Side-chain swaps in a minibinder against a YtfJ family protein

The target was a YtfJ family protein, or possibly one domain of it: MLFSVRSVRSLAVATLLLPFFASAHNFVVGERVSPMGIADRGELLEQQGKLSYQRWNSAQLTGKVRVVLYLAGRMSAKDENNAVIEAISAAKLPHDRYQTTTIINTDDAIPGSAIFVRNSIESSKKTSPWAQFVVDSLGAGQRAWQLKPGGSTVVVLDKTGAVRFAQEGALSPQQVQEVTALLHQLVS

The starting design was a helical minibinder of 89 residues: SDEEDLSEILRVADRLYERIEEEVEDEELFEEFLRIFREFGRALNSRDVEAAIRVLRRLLRLAEENGVSVVDEEEGAHEVLDRIRRRRQ

Predicted structure:
Amino acid sequence: MLFSVRSVRSLAVATLLLPFFASAHNFVVGERVSPMGIADRGELLEQQGKLSYQRWNSAQLTGKVRVVLYLAGRMSAKDENNAVIEAISAAKLPHDRYQTTTIINTDDAIPGSAIFVRNSIESSKKTSPWAQFVVDSLGAGQRAWQLKPGGSTVVVLDKTGAVRFAQEGALSPQQVQEVTALLHQLVS
Amino acid sequence: SDEEDLSEILRVADRLYERIEEEVEDEELFEEFLRIFREFGRALNSRDVEAAIRVLRRLLRLAEENGVSVVDEEEGAHEVLDRIRRRRQ
Repeated sequence: MLFSVRSVRSLAVATLLLPFFASAHNFVVGERVSPMGIADRGELLEQQGKLSYQRWNSAQLTGKVRVVLYLAGRMSAKDENNAVIEAISAAKLPHDRYQTTTIINTDDAIPGSAIFVRNSIESSKKTSPWAQFVVDSLGAGQRAWQLKPGGSTVVVLDKTGAVRFAQEGALSPQQVQEVTALLHQLVS
Repeated sequence: SDEEDLSEILRVADRLYERIEEEVEDEELFEEFLRIFREFGRALNSRDVEAAIRVLRRLLRLAEENGVSVVDEEEGAHEVLDRIRRRRQ
């Protein structure tokens, strides 16, 4: 039996029901994120110019204050939260106490573009070796954290890994300021 | 640079793909879009800006022929692609 991708388009009925399902993510302030692991690609490592991948899991989200960015592998998802990304960069947070973790769901990319997206992530790792990049080829994080497809999600963790802020979608200017202030407080 | 051009081309493709996901109910037409998107993906993977533009124009024309709107507020998709090609000489 030949299966089509019709099921993805059939979820358009769920769009008509959005008022019932608008707050789907499962982050809880004060708790660690729901456990999940990524083995299909995983964390991108750079050592002396050589790139490799290793298994990654959410237990690794401790030890530093952290912003976790979970992105669909689409430019629109990255662009959705450029303002907070730029604000974090401008804050010049110390790398020994702060780390950005960017997880890119390449299963949630334009058909056929996953290799291009992955190559872009590899370039980003070379220019920002202090940042953590994780390639989620099967969308494990989207399922574990109950995230909508296509967009971006911003989560702030303290050094114990407890959630201090979570937002699915674009942050407002007020939320960008809130996140920036929180990061300075937590890194102090 | 080629990376900047490809990123801008990909933004146009993202908007189109979103509209196709929302508007196209005909299974055969949707599968035709997917086949052409995979061809677009191969052009991206080869970093072939001219091929990426050429294939994306095919997607845009197929969308237009079937009543799928890709209207940007400031600049149309074809205009963005024309600007990129002019910039490259």

The site on the target combined helical residues (M75, S76, D79, S113, I115, F116 and S120) with loop residues (R74, I110, P111 and G112). The binder's first helix ran past the target's F116, M75 and R74, and its second lay along the stretch from I110 to F116. All structures and binding effects were computed with a model, and none was measured. Each mutant was made from the best design so far, called the reference, and compared with it.

1. The swap D26->V changed a binder loop residue that had no lasting contact with the target. Predicted binding was essentially unchanged, and the swap was not kept. Valine found no steady partner either, which probably explains the indifference.

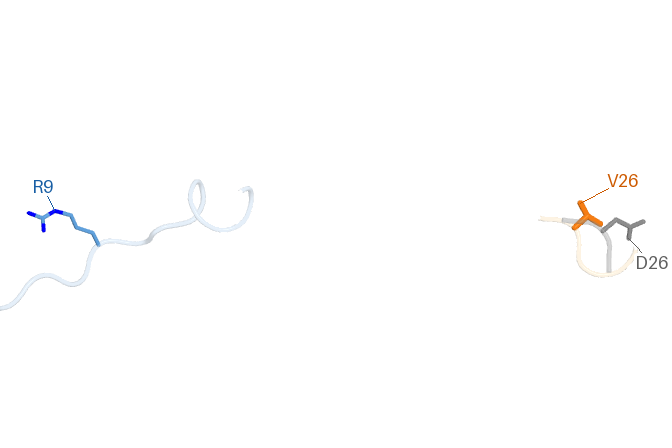
D26->V near target R9, with the old side chain in gray, the new one in orange and the target in blue. Throughout, dashed lines are the polar contacts of just the one model drawn; the discussion ignores those that don't recur across predictions.

2. This mutant combined E3->M in the first helix, where glutamate had grazed target F116, with R38->Y in the second, where arginine had rested on target P111. It ranked better and became the reference. M3 settled against F116, Y38 covered target P111 and G112, and binder L34 also reached P111. Methionine suits a phenyl ring and aromatic rings stack well on proline, so either swap could have helped.

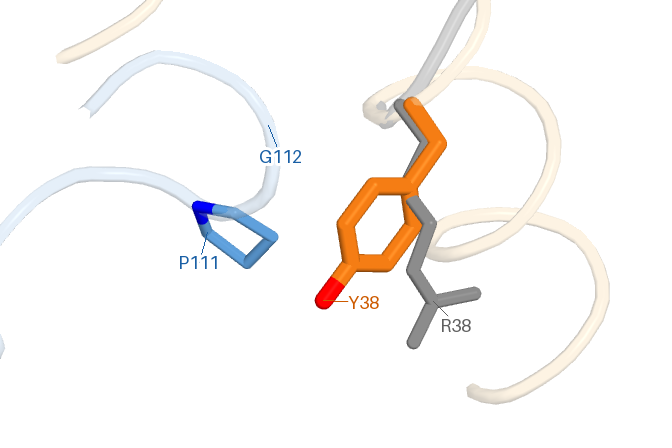
R38->Y with target P111 and G112.

3. R19->K altered a first-helix residue that did not engage the target. Computed binding stayed about level, and R19 was retained. Lysine preserved the charge and likewise stayed out of the interface.

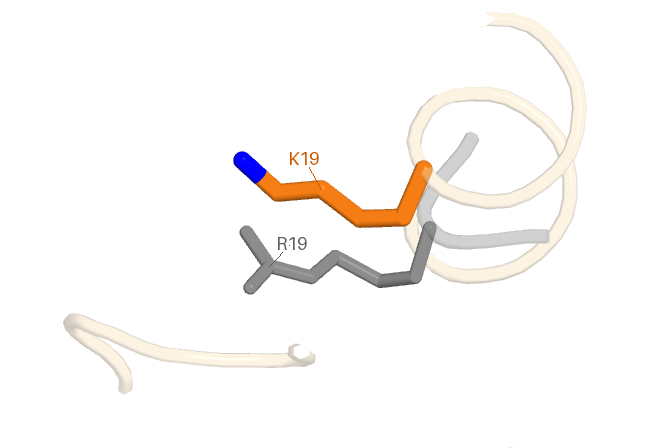
R19->K, with no target residue near enough to be drawn.

4. M3->L replaced the methionine lying against target F116. The swap was predicted to be tolerated, without gain, so M3 stayed. Leucine met the same ring, suggesting that either hydrophobic side chain could serve here.

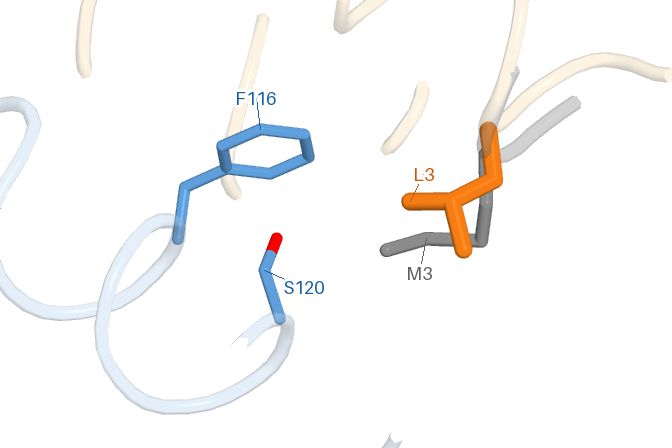
M3->L with target F116 and S120.

5. In the second helix, E27->W changed a residue with no steady target partner, and L44->F changed one that leaned on target F116. The predicted effect was strongly negative, and both were discarded. The model could not place the binder reliably, leaving no new contacts to interpret. Crowding at F116 was one possibility, but the tryptophan could not be ruled out.

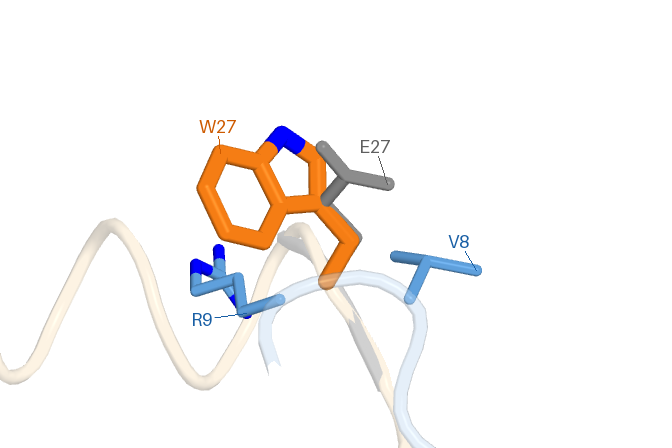
E27->W near target V8 and R9, with the mutant superposed on the earlier design's pose.

6. Y17->R and Y38->E replaced the tyrosines at target P111, of which Y17 also touched I110 and Y38 touched G112. Computed binding dropped sharply, and the reference stood. No dependable binding arrangement emerged. Charged side chains were probably poor substitutes for rings on this nonpolar loop, though the cost of each swap could not be separated.

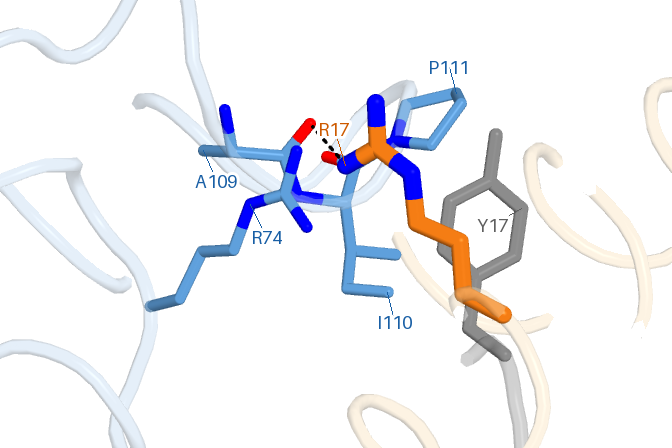
Y17->R with target R74, A109, I110 and P111.

7. S7->V was paired with N45->F. S7 had only brushed target M75 and F116, while N45 lay against target I115 and hydrogen-bonded to the F116 backbone. Predicted binding was weaker, and neither swap was kept. V7 met M75 and F45 still touched I115, but the hydrogen bond was gone. Losing that anchor may have outweighed any added packing.

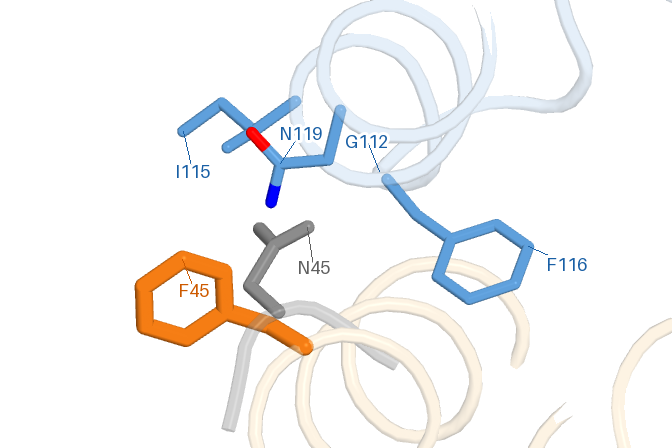
N45->F with target G112, I115, F116 and N119.

8. S7->F replaced the same serine, at the edge of target M75 and F116, and L34->V shortened a residue touching target P111. The predicted effect was positive, and both swaps entered the reference. F7 spanned target M75, F116 and S120, while V34 stayed on P111. The ring plausibly filled space that serine had left empty, although neither swap was tested alone.

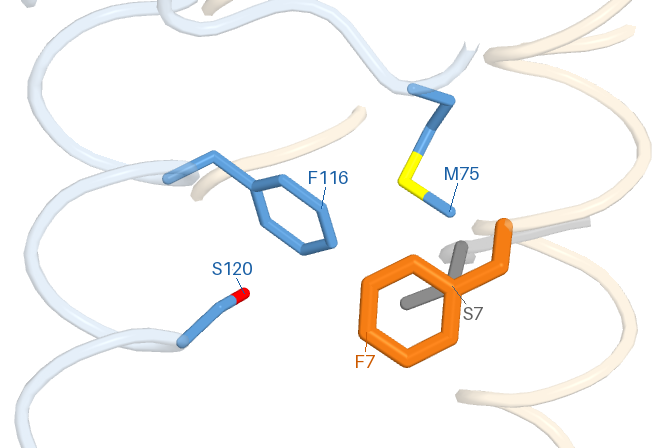
S7->F with target M75, F116 and S120.

9. G41->Q added a side chain where the second helix just skimmed target G112. The mutant ranked far worse and was dropped. Its position on the target became uncertain. Glycine probably let the helix approach the loop more closely than glutamine could.

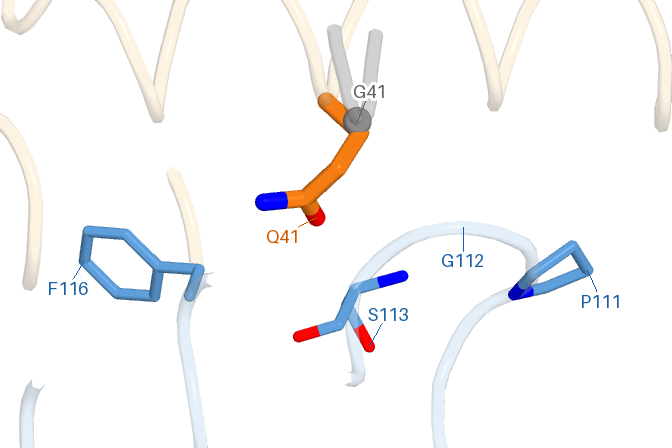
G41->Q with target P111, G112, S113 and F116.

10. F37->V removed a second-helix ring that sat on target I110 and P111. Computed binding went down, so F37 remained. V37 reached only P111, binder V34 lost its hold on that proline, and the binder shifted, bringing its V24 and F30 to target R6. Valine was apparently too short to cover the loop, and the new contacts did not make up for it.

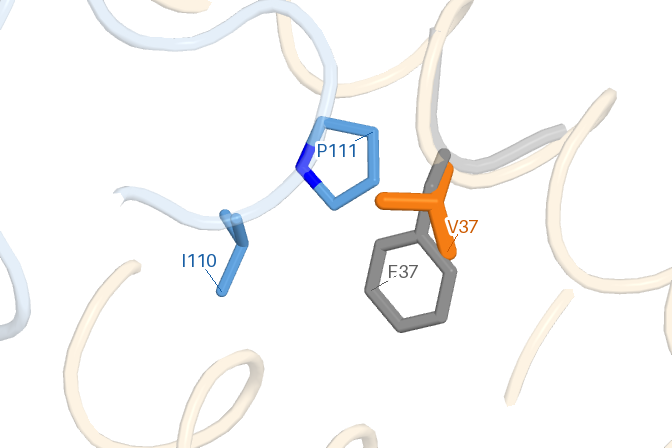
F37->V with target I110 and P111, the old binder superposed on the new pose.

11. G41->T put a branched side chain on the glycine beside target G112. The swap was predicted to be damaging and was not adopted. T41 hydrogen-bonded to the backbone of target P111 and G112 and pressed against G112 and S113. However, binder F37 lost P111 and binder N45 came off target I115. As with glutamine, added bulk seemed to disturb the close fit of the helix, here despite new hydrogen bonds.

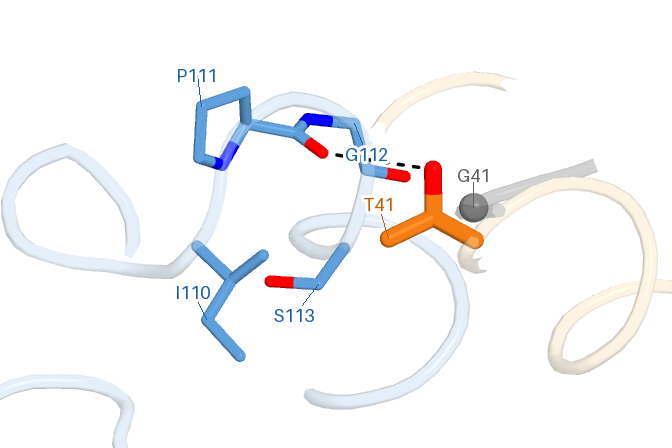
G41->T with target I110, P111, G112 and S113.

12. L6->I and D14->M both fell in the first helix. L6 had touched target F116, while D14 lay against target R74 and hydrogen-bonded to the backbone and side chain of target S76. Predicted binding was much weaker, and the pair was rejected. I6 still met F116, and M14 contacted target R74, M75, S76 and I110 but made no hydrogen bonds. Binder E18 picked up a bond to S76, and binder F7 lost target S120. Covering a polar spot with methionine may have been costly, as may placing a beta-branched residue at position 6.

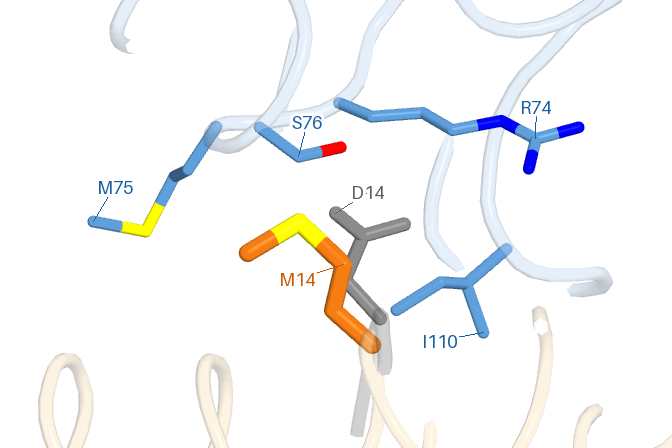
D14->M with target R74, M75, S76 and I110.

13. E18->L changed a first-helix residue on the fringe of target R74 and S76, and L44->F again replaced the leucine on target F116. This mutant ranked worse and was set aside. L18 remained peripheral and F44 kept F116, but binder M3 and L6 both lost that ring, and F7 lost target S120. The larger residue at 44 may have upset the packing around F116, though a contribution from E18->L remained possible.

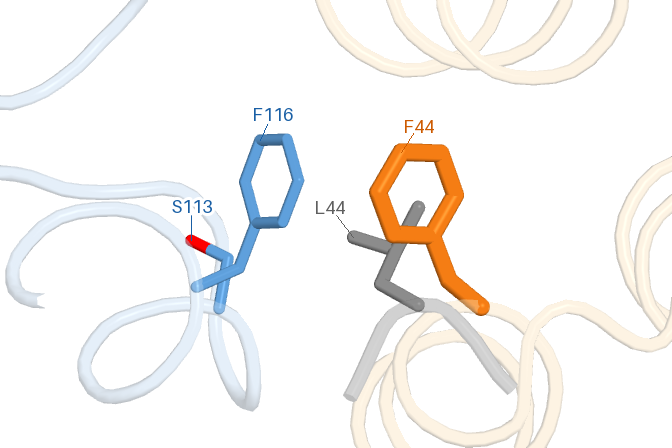
L44->F with target S113 and F116.

14. L10->V trimmed a first-helix residue lying on target M75 and F116, and D14->T replaced the aspartate that touched target R74 and bonded to S76. The predicted effect was neutral, leaving the reference as it was. V10 kept both partners, and T14 touched target R74 and I110 without bonding to S76. Binder E18 gained a salt bridge to R74 and a hydrogen bond to S76, which may have compensated, although that hydrogen bond had not rescued mutant 12.

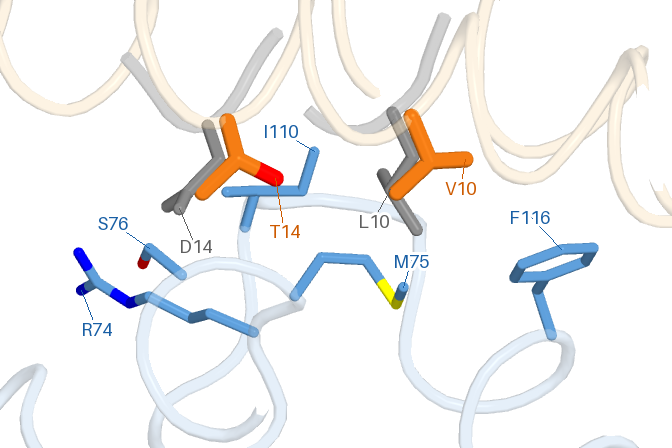
D14->T and L10->V with target R74, M75, S76, I110 and F116.

15. D14->E lengthened the acidic side chain beside target R74 and S76 by one methylene. Computed binding went up, and this mutant became the reference. E14 kept the bonds to S76, added one to the backbone of target M75, and lay against target R74, M75 and I110. Binder L10 also reached I110, while binder E21 lost its salt bridge to R74. The extra reach probably seated the carboxylate better against the backbone amides while adding nonpolar contact.

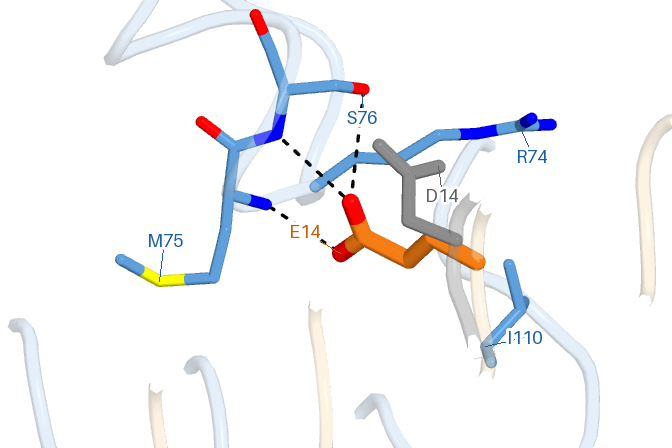
D14->E with target R74, M75, S76 and I110.

Mutant 15 was the best design overall, carrying E3->M, S7->F, D14->E, L34->V and R38->Y. It ranked far better than the start, and its interface was predicted with confidence. Its sequence was: SDMEDLFEILRVAERLYERIEEEVEDEELFEEFVRIFYEFGRALNSRDVEAAIRVLRRLLRLAEENGVSVVDEEEGAHEVLDRIRRRRQ

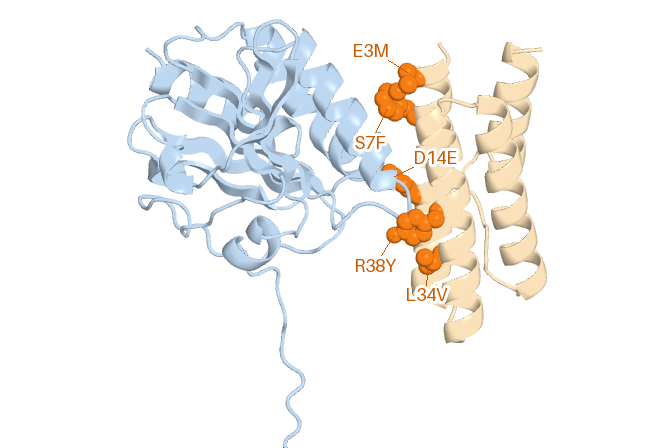
The final complex, with the target in pale blue, the binder in pale orange and the side chains that differ from the start as orange spheres.

Taken together, the predictions favored a binder that surrounded target F116 and M75 with hydrophobic side chains: methionine or leucine at 3, phenylalanine at 7, and leucines at 6, 10 and 44. At the target's I110 to G112 loop they favored aromatic rings at binder positions 17, 37 and 38, with a modest aliphatic residue at 34 and glycine at 41. The preferred polar anchor was glutamate at 14, bonded to target M75 and S76, and this was the only gain traced to a single swap. It was accompanied by binder R11, paired with target D79, and binder N45, bonded to the F116 backbone. Binder positions 19 and 26 were indifferent to the swaps tried.

The predictions argued most directly against adding bulk at 41 or shrinking the ring at 37. On the less certain evidence of paired swaps, they also disfavored charges in place of the tyrosines at 17 and 38, methionine at 14, and phenylalanine at 44 or 45.